# Designing a nanobody against an actinomycete carrier domain

The target was a carrier domain-containing protein from Actinomycetes, and the sequence used may represent a single domain of it.

Target sequence: MSNDVELEIMRYLESEFEDSGIDRCADIFALGYVNSLFALELVTFVERRFDITIGTDDLDLDNFRSVEAMARLVGTIRAAAGR

The binder was a nanobody (VHH) of 126 residues, numbered sequentially along the chain rather than by an antibody scheme.

Starting design: EVQLLESGGGLVQAGDSLRLSCAASGRTDSIKITGWFRQAPGKEREFVAAILWVIGLKYYADSVKGRFTISRDNAKNTVYLQMNSLKPEDTAIYYCAADDNENAPNPDDLENADYWGQGTQVTVSS

Predicted structure:
Amino acid sequence: MSNDVELEIMRYLESEFEDSGIDRCADIFALGYVNSLFALELVTFVERRFDITIGTDDLDLDNFRSVEAMARLVGTIRAAAGR
Amino acid sequence: EVQLLESGGGLVQAGDSLRLSCAASGRTDSIKITGWFRQAPGKEREFVAAILWVIGLKYYADSVKGRFTISRDNAKNTVYLQMNSLKPEDTAIYYCAADDNENAPNPDDLENADYWGQGTQVTVSS
Repeated sequence: MSNDVELEIMRYLESEFEDSGIDRCADIFALGYVNSLFALELVTFVERRFDITIGTDDLDLDNFRSVEAMARLVGTIRAAAGR
Repeated sequence: EVQLLESGGGLVQAGDSLRLSCAASGRTDSIKITGWFRQAPGKEREFVAAILWVIGLKYYADSVKGRFTISRDNAKNTVYLQMNSLKPEDTAIYYCAADDNENAPNPDDLENADYWGQGTQVTVSS
């Protein structure tokens, strides 16, 4: 896992929420930052920024609850694709 | 107004599979999230799984992860719960729930949903 992935996700979220210092492990859904429309934008951001395809089996909320979780998903998908 | 109808329950043995269906009717274009709860006799109703309609983002209770799969068919306004490797502790009435509140910040809050089905019984014998 690259810390660069976490940093980019964190910058995106801080820009979208206008909130600095979002903890990398914080559950952004429980904190009230995410509604259903933003969930679509978030998945789209991750796919496009990191050039991956998030399949149906990976569309699990736990993969998107935190910066750390999203970064872990990116790494898993890249490894499976033999990046 | 939204109406939810569950089906697919029954009596099975431990290790078996079942697929539950939740068919929505009425003003279904407003539904943002659909999910499943269950209630065993003498216990509080507990969350099982949910799916967001727009993106298909799914969430599962820890007790069912790896065994249950939630899915949707938007053309039929139907949500499915595929239950594999069933255990006696999965015995319960399973309820479908849906909500049109797009501002719901967490699918776990679905327990306060506006629309509920009548329930379908699942019984798993040892």

The site spanned helical target residues, including F29, S36, L40, V43 and L61, and loop residues such as V34, N35 and L59. At the start, the binder's CDR2 loop lay against L40, V43 and L59 to L61, while CDR3 reached S36 and L61. All structures and binding outcomes here were predicted, and none was measured. Each round was built on, and compared with, the baseline, meaning the best design up to that point.

## Round 1: positions 55 and 106

The swaps were I to L at position 55 and N to H at position 106. In CDR2, I55 rested on target L40 and V43; in CDR3, N106 grazed target F29.

The variant ranked lower and was dropped. It could not be placed reliably on the target, so there were no contacts to explain the result or apportion it between the swaps.

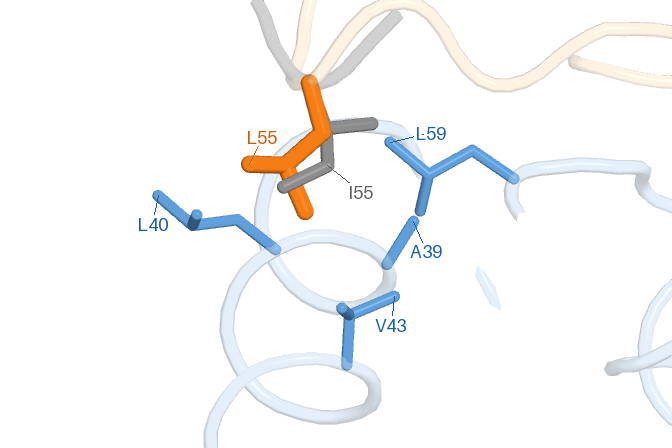
I to L at position 55 near target A39, L40, V43 and L59, with the old side chain gray, the new one orange and target residues blue. These views use one predicted model apiece and draw its polar contacts as dashes; only those that persist from model to model count as bonds in the text.

## Round 2: position 58

This round swapped K to Q at position 58 in CDR2. K58 hydrogen-bonded to the backbone of target T56, and its own backbone paired with target L59 and L61.

Computed binding held about level, and the baseline stayed. Q58 kept all these bonds, while binder framework residue K65 gained a salt bridge to target D60. A hydrogen-bond donor probably mattered more at 58 than a charge.

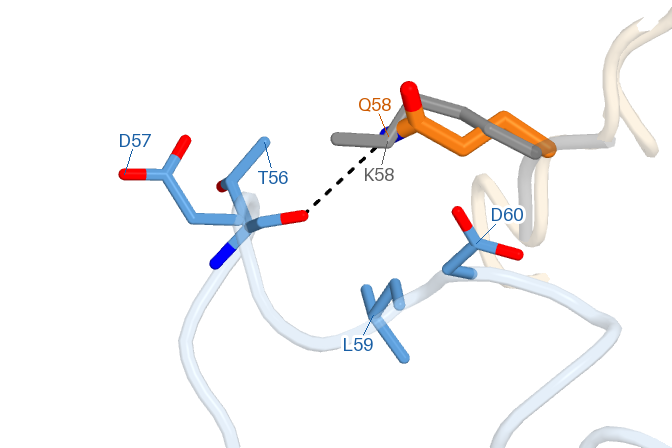
K to Q at position 58, with target T56, D57, L59 and D60.

## Round 3: positions 55 and 105

I to V at position 55 came with P to I at position 105. I55 lay against target L40 and V43, and P105 in CDR3 only brushed target F29 and V34.

The modelled interface improved, and both swaps were kept. V55 added target A39 to the existing contacts, and I105 settled against target F29, V34 and N35. Both branched side chains seemed to suit this largely nonpolar surface, though neither was tested alone.

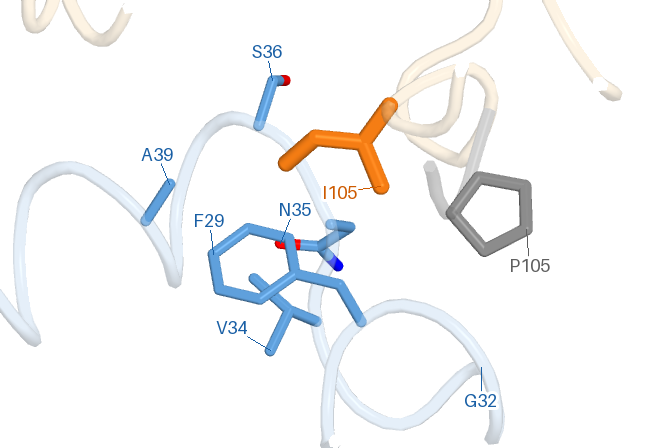
P to I at position 105, with target F29, G32, V34, N35, S36 and A39.

## Round 4: position 103

The swap was N to G at position 103, where the CDR3 asparagine had skimmed target N35.

This design ranked higher and became the baseline. G103 itself made little contact, but its neighbors rearranged: A104 met target G32, I105 formed a backbone hydrogen bond with target V34, and P107 replaced I105 against target F29. Binder E102 lost its hold on target N35 and S36. Glycine's small size and flexibility probably let the loop sit better.

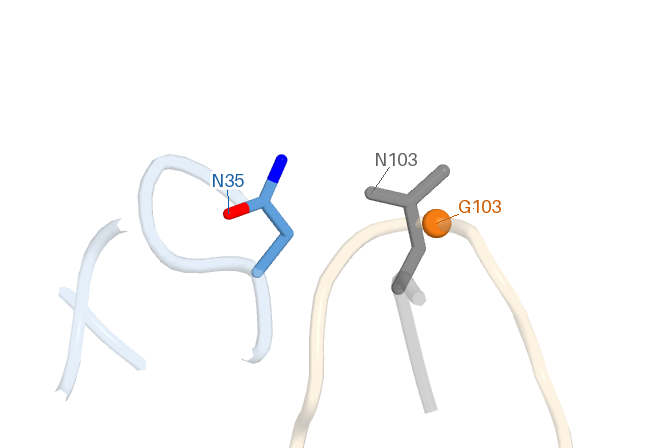
N to G at position 103, beside target N35.

## Round 5: position 106

Next came N to S at position 106. N106 lightly touched target F29 and A30.

Computed binding went down, so asparagine stayed. S106 had no lasting contact, and the A104, I105 and P107 contacts gained in round 4 disappeared, while E102 returned to target N35 and S36. N106 may therefore have supported the loop's shape.

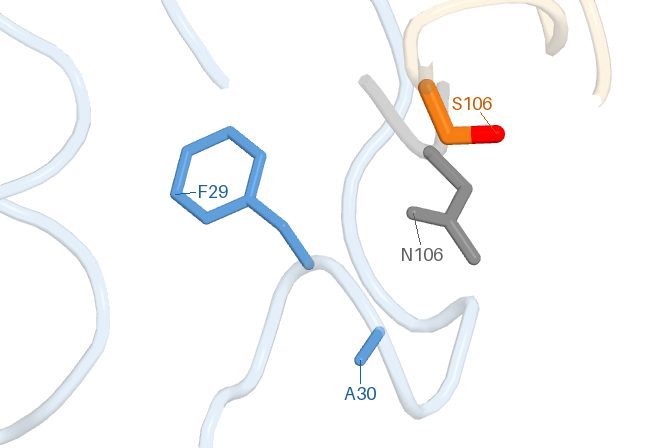
N to S at position 106, with target F29 and A30.

## Round 6: positions 56 and 104

This round paired G to S at position 56 with A to R at position 104. G56 in CDR2 grazed target L59, and A104 sat against target G32.

The pair was predicted to diminish binding and was discarded. Both new residues kept those contacts, but binder P107 left target F29. An unfavorable approach of binder D108 to target D27 also vanished, so the contacts gave no clear explanation.

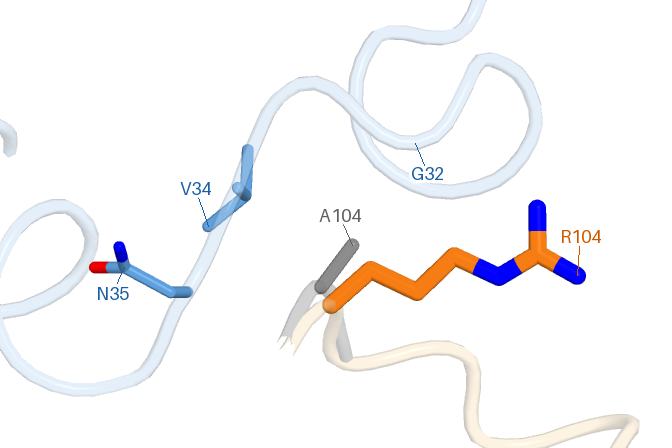
A to R at position 104, with target G32, V34 and N35.

## Round 7: positions 58 and 104

The swaps were K to I at position 58 and A to T at position 104. K58 bonded to the backbone of target T56, L59 and L61, while A104 touched target G32.

The modelled interface deteriorated sharply, and neither was kept. I58 retained the backbone pairing but, lacking a side-chain donor, lost T56. T104 came away from G32, and binder I105 lost its bond to target V34. Disruption in either loop could have contributed.

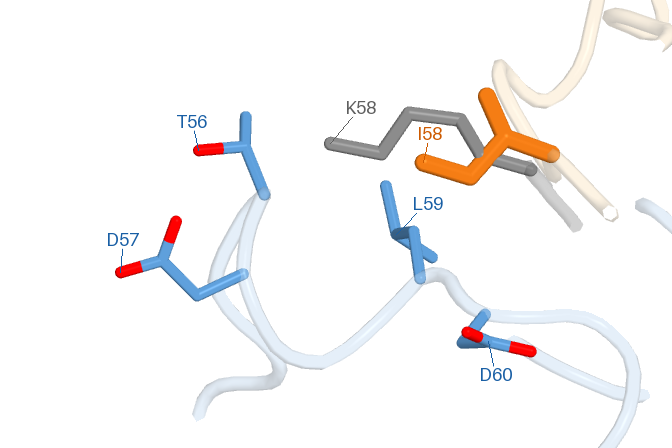
K to I at position 58, with target T56, D57, L59 and D60.

## Round 8: positions 52 and 102

L to I at position 52 accompanied E to D at position 102. L52 in CDR2 leaned on target L61, and E102 in CDR3 was just within reach of target N35.

The variant was predicted to bind more tightly and became the baseline. Binder I52 and V54 now met target S36, I105 regained target F29, and D102 remained marginal. Binder D108 no longer sat near the like-charged target D27. Closer packing and less repulsion were both plausible causes.

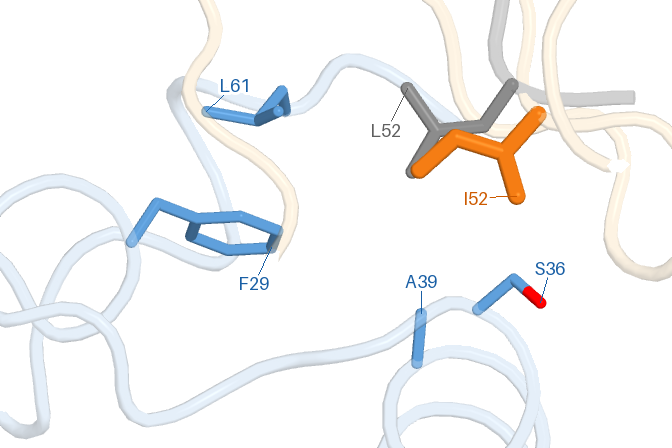
L to I at position 52, with target F29, S36, A39 and L61.

## Round 9: positions 55 and 56

This round combined V to R at position 55 with G to S at position 56. V55 nestled among target A39, L40 and V43, while G56 brushed target L59.

Computed binding went down steeply, and the baseline stood. R55 kept L40 and formed a salt bridge with target E47, but lost A39 and V43. The charge pair apparently could not replace the nonpolar fit, although S56, no closer to L59 than glycine, may have shared the cost.

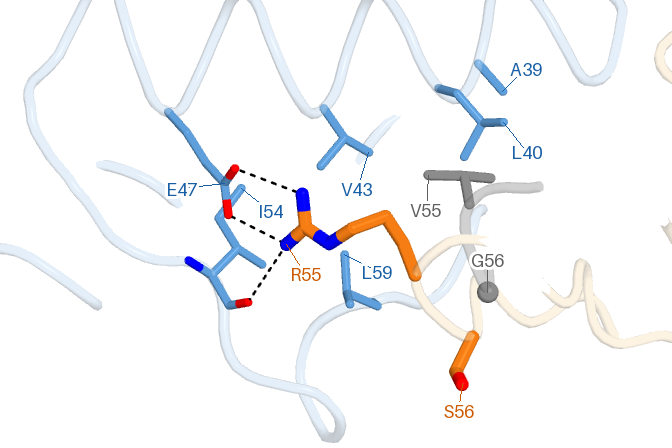
V to R at position 55 and G to S at position 56, with target A39, L40, V43, E47, I54 and L59.

## Round 10: positions 32 and 107

The swaps were K to H at position 32 and P to N at position 107. K32 in CDR1 lay against target S36, and P107 in CDR3 against target L61.

The ranking was essentially unchanged, and neither was adopted. N107 lost steady contact, while binder H32 and D102 each hydrogen-bonded to target S36. Polar gains may have offset the lost packing.

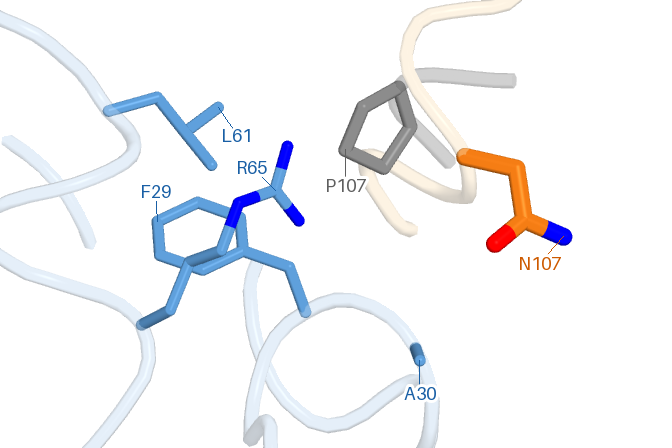
P to N at position 107, with target F29, A30, L61 and R65.

## Round 11: positions 55 and 103

V to P at position 55 was tried with G to Q at position 103. V55 contacted target A39, L40 and V43; G103 skimmed target V34 and N35.

The design ranked far lower and was set aside. P55 kept valine's contacts, Q103 grazed only N35, and binder V54 left target S36. These modest shifts explained little, but both swaps restricted the backbone and may have strained their loops.

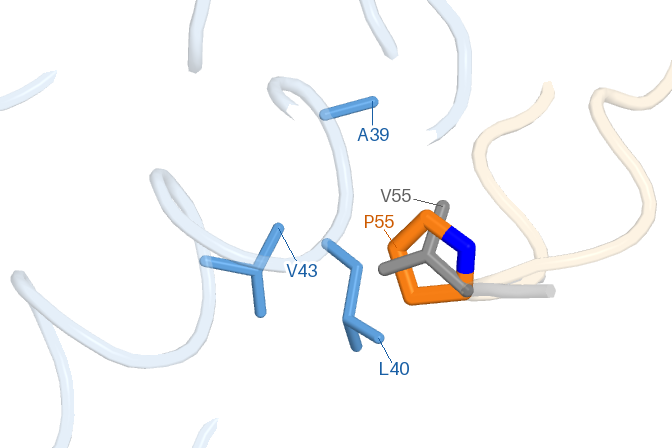
V to P at position 55, with target A39, L40 and V43.

## Round 12: positions 56 and 104

Here G to N at position 56 joined A to P at position 104. G56 made glancing contact with target L59, and A104 rested on target G32.

Together they were predicted to boost binding, and both were carried forward. The new residues touched the same partners, and binder V55 even lost target A39, so contacts did not account for the gain. Proline may have steadied CDR3 in a suitable shape.

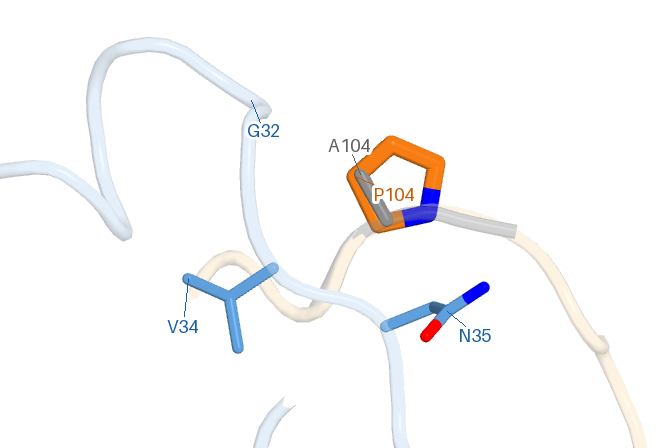
A to P at position 104, with target G32, V34 and N35.

## Round 13: positions 58 and 105

The swaps were K to F at position 58 and I to N at position 105. K58 bonded to target T56, L59 and L61. I105 lay across target F29, N35 and S36, with a backbone bond to V34.

Weaker binding was predicted, and the baseline remained. F58 kept the backbone pairing and leaned on target L59 and D60, but lost T56. N105 merely brushed F29 and V34. Losing either the donor at 58 or the nonpolar side chain at 105 could explain the decline.

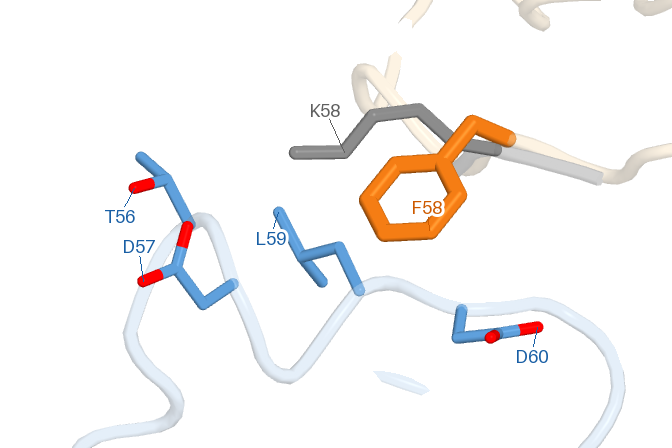
K to F at position 58, with target T56, D57, L59 and D60.

## Round 14: position 59

This round swapped Y to R at position 59 in CDR2, where the tyrosine covered target L61.

Computed binding hardly moved, and tyrosine was retained. R59 still reached L61, but brought its positive charge near target R65. With small gains and losses elsewhere, the position seemed to tolerate another long side chain.

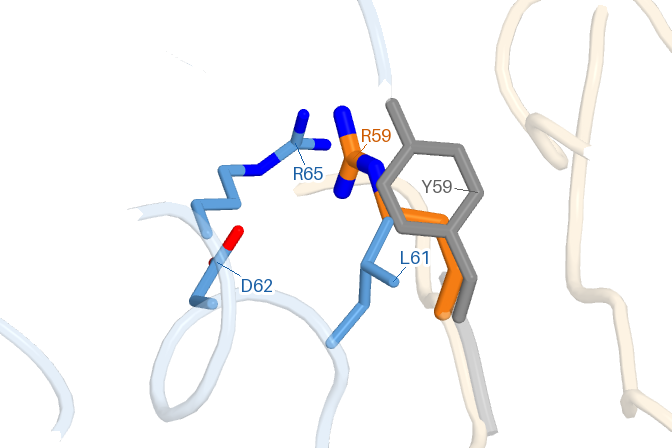
Y to R at position 59, with target L61, D62 and R65.

## Round 15: positions 103 and 107

G to S at position 103 came with P to F at position 107. G103 grazed target V34 and N35, and P107 touched target L61.

The variant ranked about level with the baseline, which stayed. S103 brushed N35, and F107 kept L61 without finding new partners. Serine was perhaps small enough for the loop, while the larger ring added nothing evident.

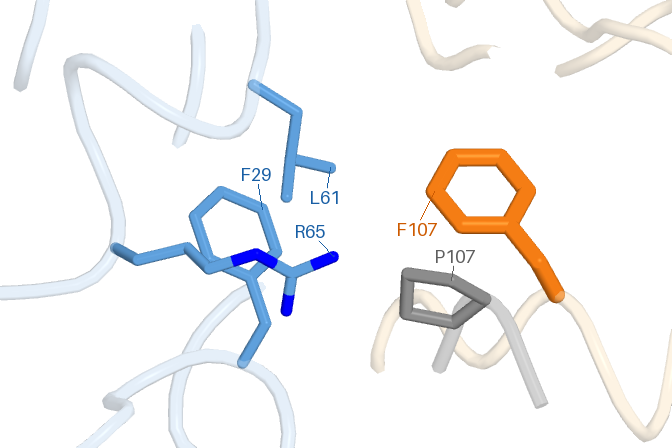
P to F at position 107, with target F29, L61 and R65.

## Round 16: positions 100 and 108

The swaps were D to T at position 100 and D to Y at position 108. Neither CDR3 aspartate had a consistent target contact.

Computed binding went up, and both entered the baseline. T100 stayed clear of the target, while Y108 skimmed target D27, A30 and R65. Binder P107 gained target F29, and K58 added a hydrogen bond to the backbone of target L59. Shedding negative charge may have helped against this acidic target, though the swaps were not separated.

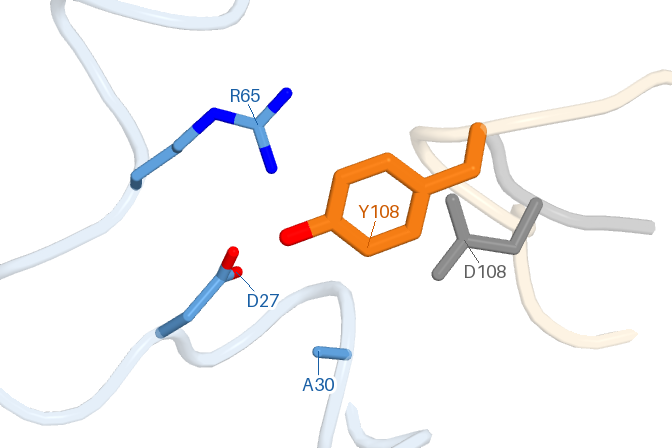
D to Y at position 108, with target D27, A30 and R65.

## Round 17: positions 56 and 105

N to E at position 56 was paired with I to L at position 105. N56 brushed target L59, while I105 lay against target F29, V34 and N35.

The design was predicted to bind much more weakly and was dropped. L105 kept the backbone bond to V34 but traded F29 for target S36, and E56 still only grazed L59. Leucine's different branching or the added negative charge might have been responsible.

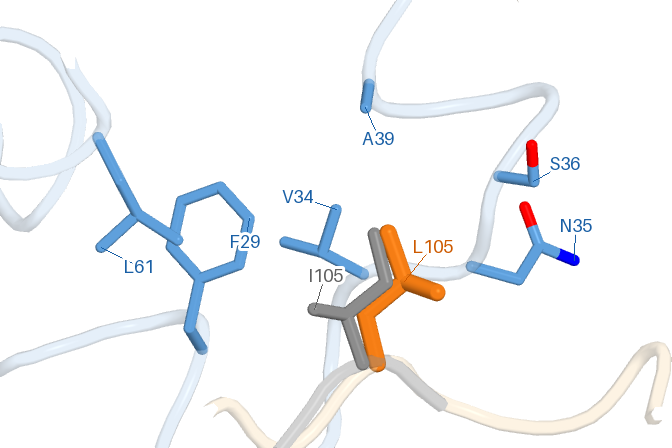
I to L at position 105, with target F29, V34, N35, S36, A39 and L61.

## Round 18: positions 103 and 107

The swaps were G to I at position 103 and P to T at position 107. G103 skimmed target V34 and N35, while P107 sat among target F29, A30, L61 and R65.

The modelled interface deteriorated, so the baseline stood. T107 kept only a faint contact with R65, and I103 with N35. New hydrogen bonds from binder D102 to target N35 and S36 apparently could not make up for the lost packing or the bulk at 103.

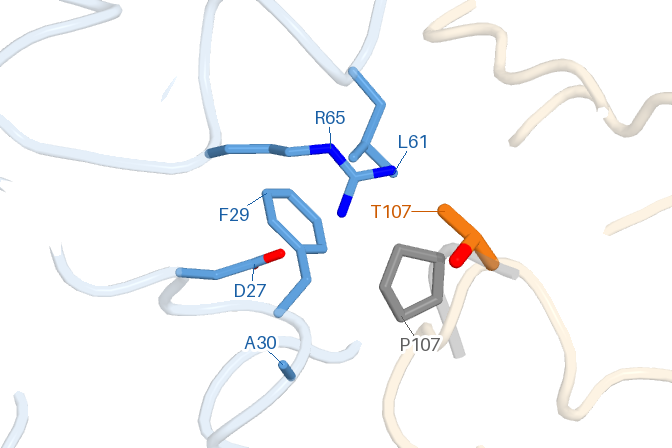
P to T at position 107, with target D27, F29, A30, L61 and R65.

## The best design

The round 16 design was the best overall, ranking far higher than the start with a confidently predicted interface. It carried I52, V55 and N56 in CDR2, and T100, D102, G103, P104, I105 and Y108 in CDR3.

Final design: EVQLLESGGGLVQAGDSLRLSCAASGRTDSIKITGWFRQAPGKEREFVAAIIWVVNLKYYADSVKGRFTISRDNAKNTVYLQMNSLKPEDTAIYYCAADTNDGPINPYDLENADYWGQGTQVTVSS

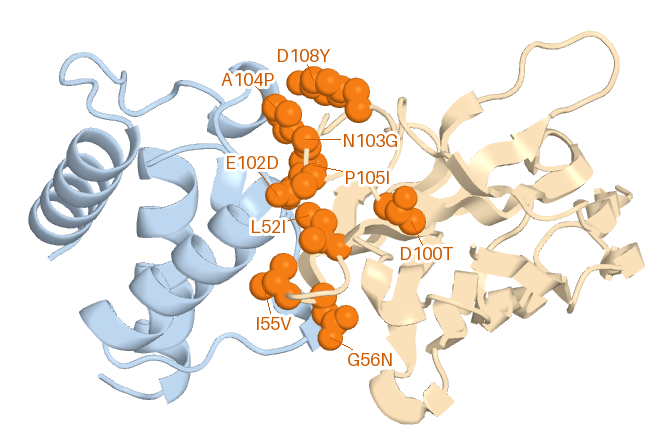
The final complex, with the target pale blue, the binder pale orange and side chains that differ from the start as orange spheres.

## What the target wanted from a binder

In CDR2, the predictions favored nonpolar side chains: I52 and V54 against target S36, a compact V55 against target L40 and V43, and L57 among target F29, L59, L61 and F64. Position 58 paired its backbone with target L59 and L61, and did best with a donor, K or Q, for target T56. Position 59 accepted Y or R over target L61, and binder K65 formed a salt bridge with target D62.

In CDR3, they favored a small residue at 103, proline at 104 against target G32, isoleucine at 105 against target F29, V34 and N35, and asparagine at 106. P107 covered target F29, A30, L61 and R65, although some replacements were tolerated in earlier baselines.

The predictions argued against serine at 106 and, less certainly because these swaps came in pairs, against L, R or P at 55, S or E at 56, nonpolar residues at 58, bulk at 103, R or T at 104, N or L at 105, and keeping the aspartates at 100 and 108.